Biochemist: The target is the RNA-binding protein KhpA: MIADFVAQFAKLIASYPDDVRVEVKEGDETAEILLYANQSDIGKLIGKEGKMIGAIKTVISGCKAKDGMSYRINVEAIK

The starting antibody Fv, numbered sequentially along each chain, is: VH: QVQLVQSGAEVKKPGASVKVSCKASGYSLIIYAIHWVRQAPGQGLEWMGYIYQAYGEIKYNEKFRGKATMTSDTSASTAYMELSSLRSDDTAVYYCARNHFTSFTLAYWGQGTTVTVSS VL: DIVMTQSPSTLSASVGDRVTITCKASQDISDYLAWYQQKPGKAPKLLISDAYFLASGVPSRFSGSGSGTEFTLTISSLQPDDFATYFCQQSLNFIHTFGQGTKLEIK

A model of the two together, with the target as the first chain:
Amino acid sequence: MIADFVAQFAKLIASYPDDVRVEVKEGDETAEILLYANQSDIGKLIGKEGKMIGAIKTVISGCKAKDGMSYRINVEAIK
Amino acid sequence: QVQLVQSGAEVKKPGASVKVSCKASGYSLIIYAIHWVRQAPGQGLEWMGYIYQAYGEIKYNEKFRGKATMTSDTSASTAYMELSSLRSDDTAVYYCARNHFTSFTLAYWGQGTTVTVSS
Amino acid sequence: DIVMTQSPSTLSASVGDRVTITCKASQDISDYLAWYQQKPGKAPKLLISDAYFLASGVPSRFSGSGSGTEFTLTISSLQPDDFATYFCQQSLNFIHTFGQGTKLEIK
């Protein structure tokens, strides 16, 4: 659910949407969302003054009901 | 591995200027912002601003606007910070650091450059 | 703009102690909070990002908690390597402010 949302959102921004991948690593109280994208798209995903990645983080926090989980999103260039 | 290697210590007189370099390796300088942080002797950390080549974006802490000038040379993988009109209270260690891509935390730090301003 | 206030300014403790350091923000910063460790003559080292997440290679005795305006760094069982100065840092809106630091000294 969150992984699909993040992937769809990133694909709308990316010049290379087929390179977008999302993985989720869940712990007991934490979840790390790993967003991979083409190197040339990383700047778009972060955005000016970090506003794009900040918006993504805000949406992630708001889209999921309070479940006691802390979310972090990581953006990496696809290898 | 990500590495940030800074230029060596500088001793300057009041009124002079200094340009500190920060050479990045292990990643493309274009992708991530380089932040500058100062630490005066015996004091805490003070964020000065960042340069982010992906958008040609430079942001200064207003305290350092007009004092600091940040530039970069992506072909040399090097960021620069120039301090003008040096005063004795500019004596500090100056760090460059690369942000972490999500929280803008400073995951990678240069070794620091000591700038001493004395008459 | 956003002021980060740490307490205590200095903390004396013994090896094996459980210690806590508090950081308070002047406004809601959500979870845009990091903790750094700094030893004399060295650059700061990232310990915790996003209030809760341990950085790579950081021992599990370090943990972070809090959100909004009040945050805590905890060391569950103090080791000799942990005597250092600790800084919190907010990064809301890509703008950064550090707390004034907490010096953790050996008793």

Structural biologist: Every effect on binding here is judged from predicted structures of the complex and their computed scores, not from measurement.

Biochemist: What does light F94K do?

Structural biologist: Predicted binding is greatly reduced. Light Phe94 in CDR-L3 rests against target loop residues Glu49 and Gly50, and the mutant cannot be placed reliably. Lysine might seem a natural partner for glutamate, but this spot apparently prefers a flat ring.

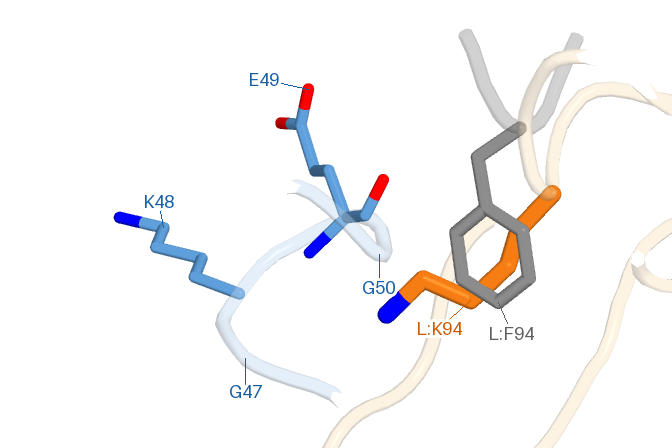
Light F94K beside target Glu49 and Gly50, with the old side chain gray, the new one orange and target residues blue. The close-ups each come from a single predicted structure, whose polar contacts are dashed; the description keeps to bonds found in a majority of the models.

Biochemist: And heavy Y55F + light S49L + light Y52F?

Structural biologist: It comes out behind in the prediction. The mutations remove the hydroxyls that bond heavy Tyr55 to the target's Gly43 backbone and light Ser49 to target Arg72; light Tyr52 only grazes target Ser70. The new pose is uncertain, and no single mutation can be blamed.

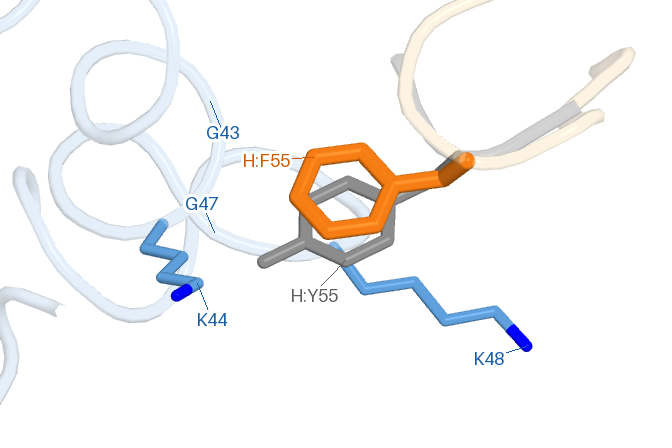
Heavy Y55F near target Gly43, Gly47 and Lys48.

Biochemist: How about heavy Y50R + heavy F104R + light Y52V?

Structural biologist: That mutant is inferior by the score, with no dependable pose. Both tyrosines are marginal contacts, whereas heavy Phe104 in CDR-H3 covers target Gly50 and Ile53. A charged arginine probably suits that nonpolar patch poorly.

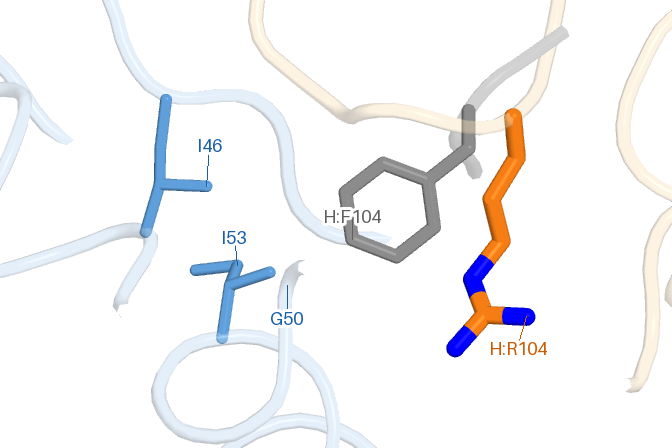
Heavy F104R with target Ile46, Gly50 and Ile53.

Biochemist: What happens with heavy Y52F + heavy H100T + heavy F101S?

Structural biologist: Predicted binding is essentially unchanged, so the start remains the running best. Heavy Phe52 still meets target Ile46, and heavy Thr100 gives up only a faint contact with target Asn74. Heavy Ser101 loses the ring's contact with target Ile46 but bonds to the backbone of target Val75. Heavy Tyr32 also settles against target Ile42 and Ile46, perhaps compensating.

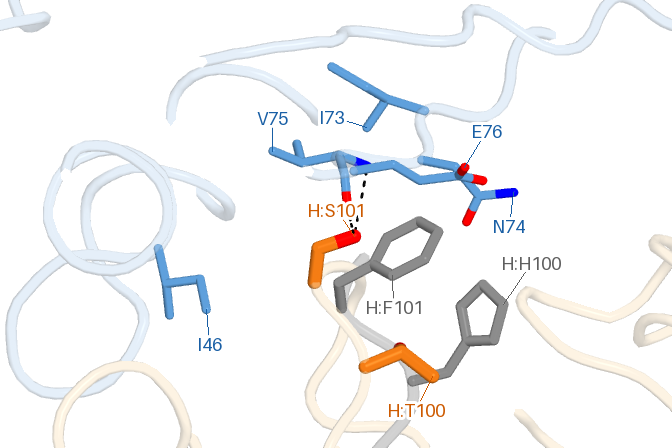
Heavy H100T + heavy F101S near target Ile46, Asn74 and Val75.

Biochemist: And heavy K59Y + heavy T102I + light D50Y?

Structural biologist: Predicted affinity decreases, and the pose is unreliable. Heavy Lys59 scarcely reaches target Glu49, but heavy Thr102 hydrogen-bonds to the target strand at Ile73 and Asn74, and light Asp50 forms a salt bridge with target Lys57. Isoleucine lacks the hydroxyl and tyrosine the charge, which may explain the loss.

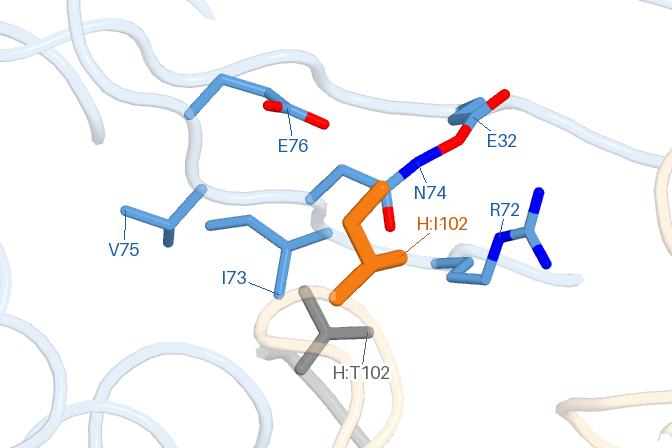
Heavy T102I laid onto the earlier design's pose, beside target Ile73 and Asn74.

Biochemist: How does heavy F101N + light Y52R + light F53T fare?

Structural biologist: It falls far behind in the prediction, without a trustworthy placement. Heavy Phe101 contacts target Ile46 and Val75, while light Phe53 lies across target strand residues Thr30, Ser70, Tyr71 and Arg72. Small polar replacements presumably leave those surfaces uncovered, though the peripheral light Arg52 could contribute.

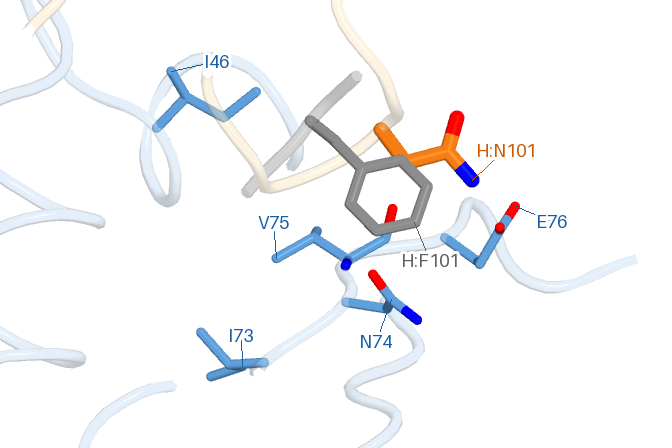
Heavy F101N overlaid on the earlier pose, near target Ile46 and Val75.

Biochemist: What about heavy I31N + heavy Y55F + heavy T102S?

Structural biologist: The modelled interface improves greatly, making this the running best. In CDR-H1, heavy Ile31 simply leans on target Gln39 and Ile42; asparagine keeps the latter contact and hydrogen-bonds to the target backbone at Gln39 and Gly43. Heavy Phe55 loses its bond to target Gly43 but retains its packing. Heavy Ser102 keeps the bond to target Ile73 and adds one from its own backbone to target Lys57, while heavy His100 takes over bonding to target Asn74.

Heavy Tyr32 also gains target Ile42 and Ile46, and heavy Phe101 now nestles among target Leu35, Ile42, Leu45, Ile46, Ile53, Ile73 and Val75. Together, the mutations seem to seat the heavy loops better.

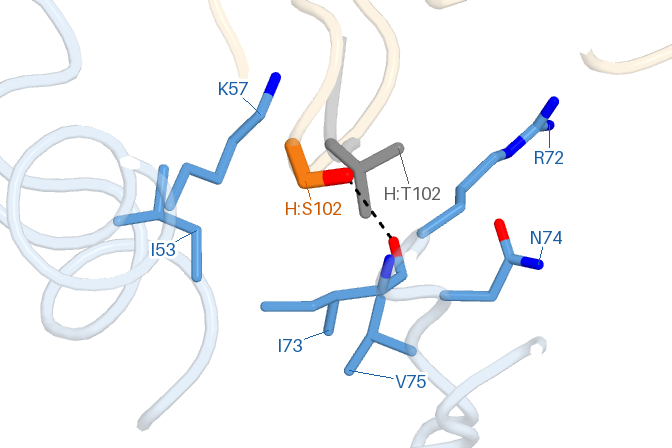
Heavy T102S among target Lys57, Ile73 and Asn74.

Biochemist: From there, what does heavy Y52W + heavy F101S + light A55E do?

Structural biologist: Predicted affinity decreases sharply. Heavy Trp52 retains target Ile46, and light Glu55 gains a salt bridge to target Arg72, but heavy Ser101 merely skims the hydrophobic pocket. The pose shifts, and heavy Asn31 loses its bond to target Gly43. Emptying the pocket is a plausible cause.

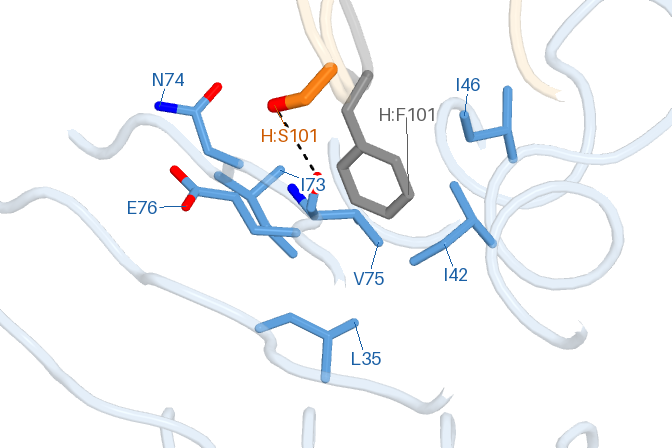
Heavy F101S with target Leu35, Ile42, Ile46 and Val75.

Biochemist: And heavy F55N + heavy F101L + heavy F104H?

Structural biologist: It is far inferior by the score. Heavy Asn55 trades packing for a bond to the target's Gly47 backbone, heavy Leu101 reaches only target Ile46 and Val75, and heavy His104 hardly meets target Gly50 and Ile53. Heavy Asn31 loses its hydrogen bonds too. The replacements apparently supply too little nonpolar surface.

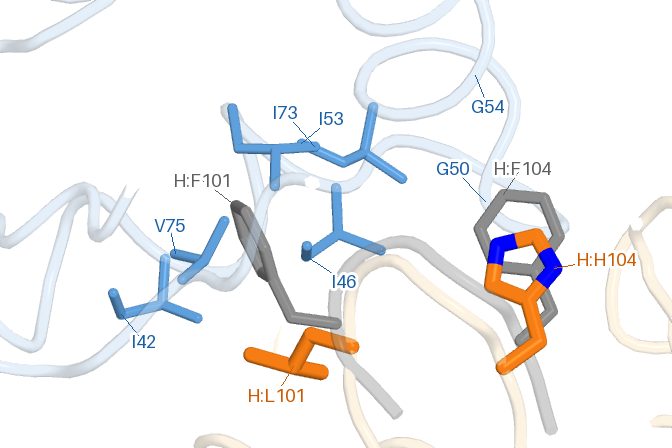
Heavy F101L + heavy F104H near target Ile46, Gly50, Ile53 and Val75.

Biochemist: What comes of heavy F55Y + heavy F101S + heavy F104M?

Structural biologist: The modelled interface deteriorates badly. Heavy Tyr55 regains its bond to target Gly43 as heavy Asn31 loses its own, suggesting competition for that backbone. Heavy Ser101 holds only target Val75, and heavy Met104 keeps target Gly50 but loses Ile53.

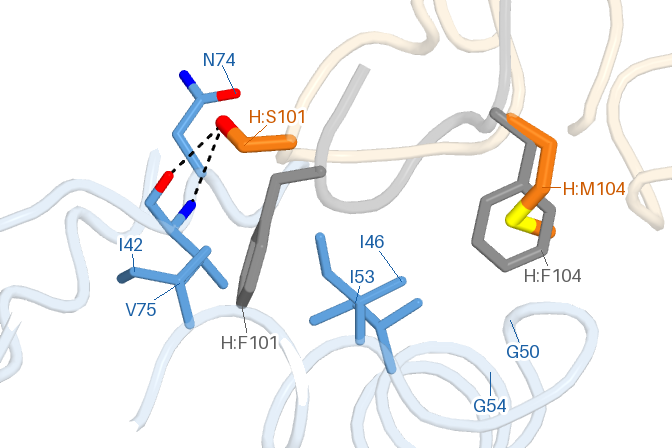
Heavy F101S + heavy F104M beside target Gly50, Ile53 and Val75.

Biochemist: And heavy F101S alone?

Structural biologist: Predicted binding is reduced. Serine bonds to target Asn74 and the Val75 backbone and still touches Ile46, but leaves most of the pocket unfilled. Those bonds apparently cannot replace a buried ring. The mutation may have been tolerated in the starting design because the ring was less engaged there.

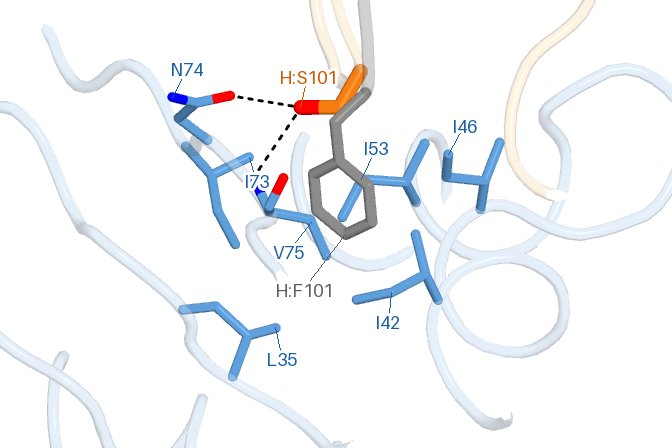
Heavy F101S among target Ile46, Ile73, Asn74 and Val75.

Biochemist: And heavy H100T alone?

Structural biologist: Predicted affinity increases, and this mutant becomes the running best. Heavy His100 hydrogen-bonds to target Asn74, whereas threonine makes no lasting target contact, so the contacts don't explain the gain.

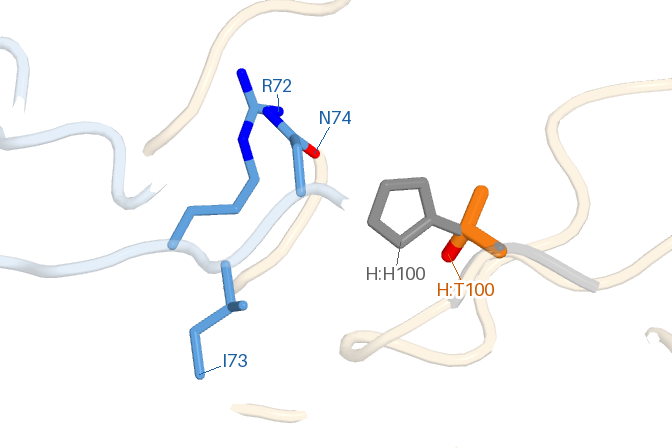
Heavy H100T near target Arg72, Ile73 and Asn74.

Biochemist: How does heavy Y32R + light S49D + light F53L compare?

Structural biologist: It comes out far behind in the prediction, with no reliable pose. Charge replaces the heavy Tyr32 ring against target Ile42 and Ile46, and light Phe53 loses its flat face over the target strands. Either could hurt, and whether light Asp49 pairs with target Arg72, the serine's partner, is unclear.

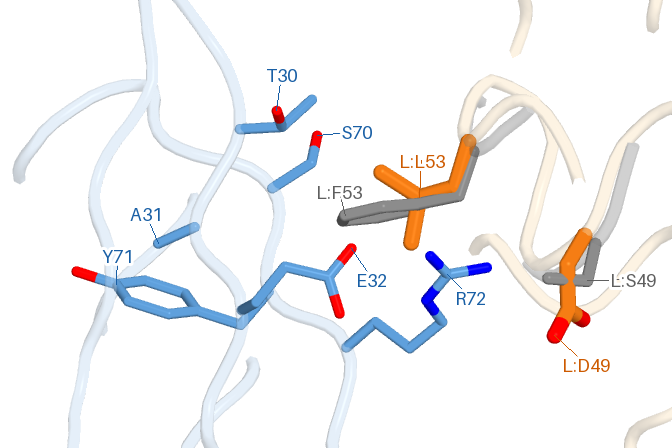
Light S49D + light F53L superimposed on the earlier pose, with target Thr30, Ser70, Tyr71 and Arg72.

Biochemist: What about heavy F55Y + heavy S102R + heavy S103R?

Structural biologist: Predicted binding is severely reduced, leaving the placement uncertain. Heavy Ser102 fits among target Ile53, Lys57 and Ile73, and heavy Ser103 brushes that lysine. Arginines probably crowd the site and repel it. The hydroxyl restored at heavy position 55 cannot be judged separately.

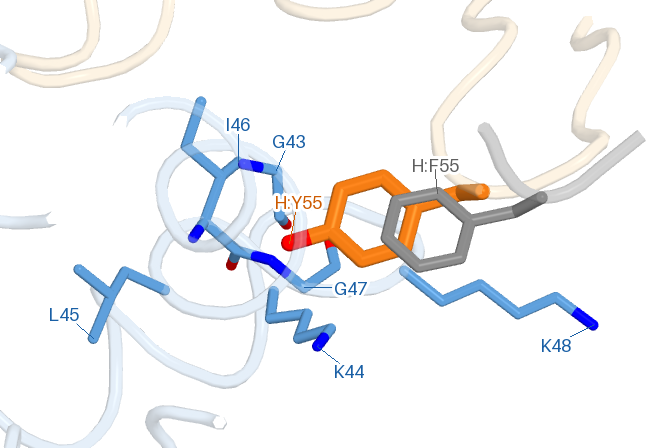
Heavy F55Y laid onto the earlier pose, beside target Gly43, Gly47 and Lys48.

Biochemist: And heavy F55E + heavy F104S + light D50W?

Structural biologist: By the score it is greatly inferior, and its pose is unresolved. It strips the rings from target Gly47, Lys48, Gly50 and Ile53, and removes an acid paired with target Lys57. Lost packing and lost charge pairing may both matter.

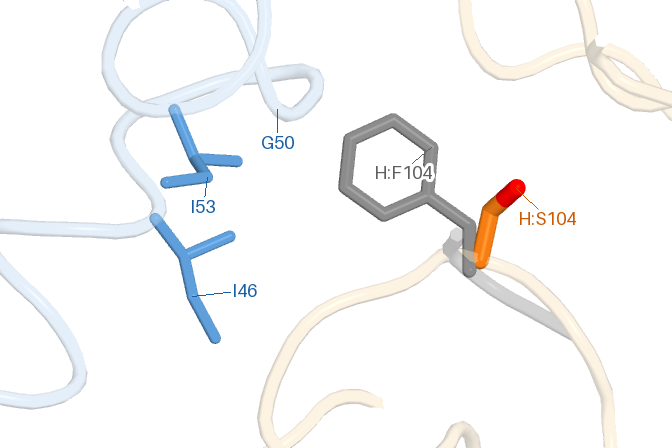
Heavy F104S overlaid on the earlier pose, with target Ile46, Gly50 and Ile53.

Biochemist: What does heavy Y52N + light D50T + light F53I give?

Structural biologist: A large decrease in predicted affinity. Heavy Tyr52 normally rests on target Ile46, light Asp50 pairs with target Lys57, and light Phe53 covers the strands. Smaller, neutral replacements probably cannot do those jobs, although the new pose is too doubtful to read.

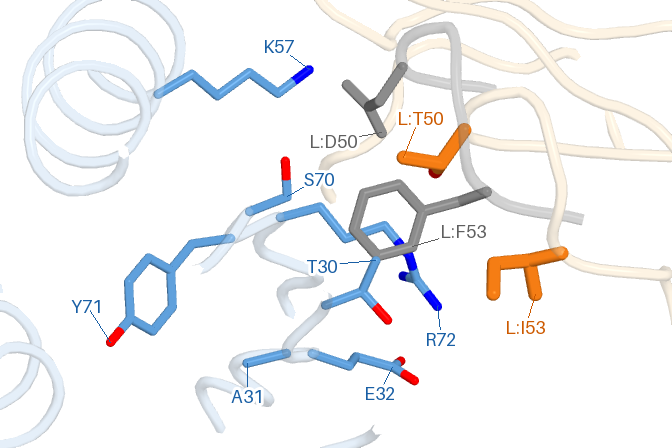
Light D50T + light F53I near target Lys57, Ser70, Tyr71 and Arg72.

Biochemist: How about heavy N31I + heavy F55Y + heavy F101S?

Structural biologist: The modelled interface deteriorates markedly. Heavy Ile31 cannot make asparagine's bonds to target Gln39 and Gly43, heavy Ser101 retains only target Val75, and heavy Ser102 loses its bond to target Lys57. Heavy Tyr55 bonds to target Gly43 again and salt bridges appear elsewhere, evidently without making up the difference.

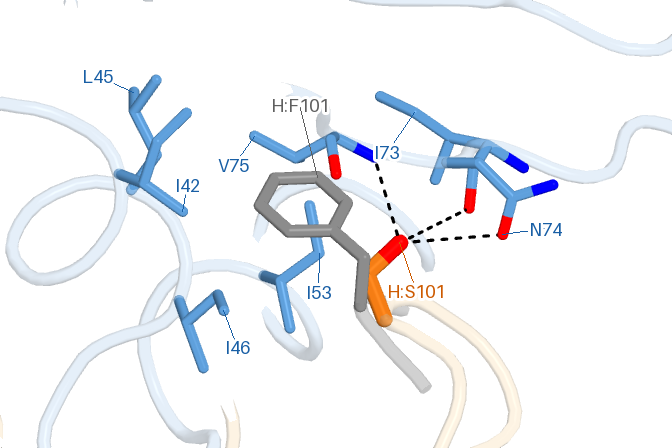
Heavy F101S with target Ile42, Leu45, Ile46 and Val75.

Biochemist: And heavy L29F + light Y52V + light A55E?

Structural biologist: It comes out ahead in the prediction and becomes the running best. Light Glu55 forms a salt bridge with target Arg72, where alanine has no steady contact. Light Val52 loosens the contact with target Ser70. Heavy position 29 stays off the target, though neighbouring heavy Ser28 now meets target Gln39. The salt bridge may help, but it is not isolated, and it did not rescue the earlier mutant lacking heavy Phe101.

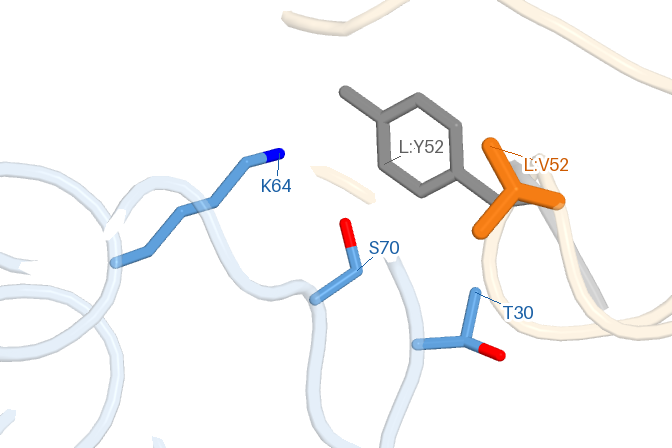
Light Y52V beside target Thr30, Lys64 and Ser70.

Biochemist: Which design is best overall?

Structural biologist: The one carrying heavy L29F + heavy I31N + heavy Y55F + heavy H100T + heavy T102S + light Y52V + light A55E. It is far superior to the start by the score, and its interface is predicted with confidence: VH: QVQLVQSGAEVKKPGASVKVSCKASGYSFINYAIHWVRQAPGQGLEWMGYIYQAFGEIKYNEKFRGKATMTSDTSASTAYMELSSLRSDDTAVYYCARNTFSSFTLAYWGQGTTVTVSS VL: DIVMTQSPSTLSASVGDRVTITCKASQDISDYLAWYQQKPGKAPKLLISDAVFLESGVPSRFSGSGSGTEFTLTISSLQPDDFATYFCQQSLNFIHTFGQGTKLEIK

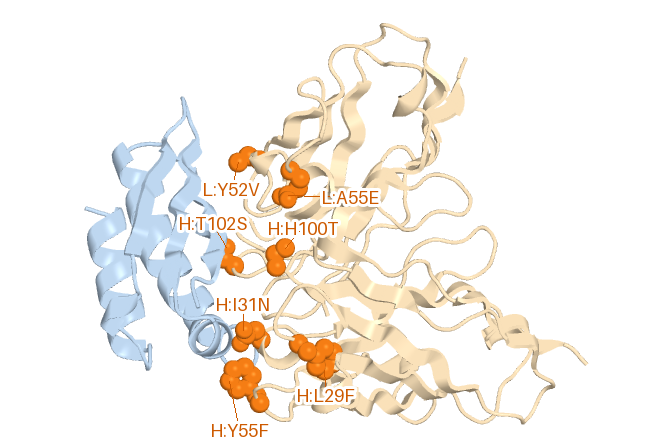
The whole final complex, with the target pale blue, the binder pale orange and side chains that differ from the start as orange spheres.

Biochemist: So what does this target want from a binder?

Structural biologist: The predictions favor a phenylalanine at heavy 101, buried between the target's helices and strands, with a small serine at heavy 102 bonding to the strand backbone. They also prefer threonine to histidine at heavy 100, for unclear reasons.

The remaining preferences, like that serine, are inferred from combined mutations. Heavy Asn31 supplies an amide for the target backbone at Gln39 and Gly43. Aromatic rings surround the core: heavy Tyr32, Tyr52 and Phe104 on the target's helical isoleucines, heavy Phe55 and light Phe94 on its loop, and light Phe53 on its strands. Acids at light 50 and 55 pair with target Lys57 and Arg72.

The predictions disfavor shrinking those rings, putting charge against nonpolar patches, crowding heavy 102, and trading well-buried packing for extra hydrogen bonds.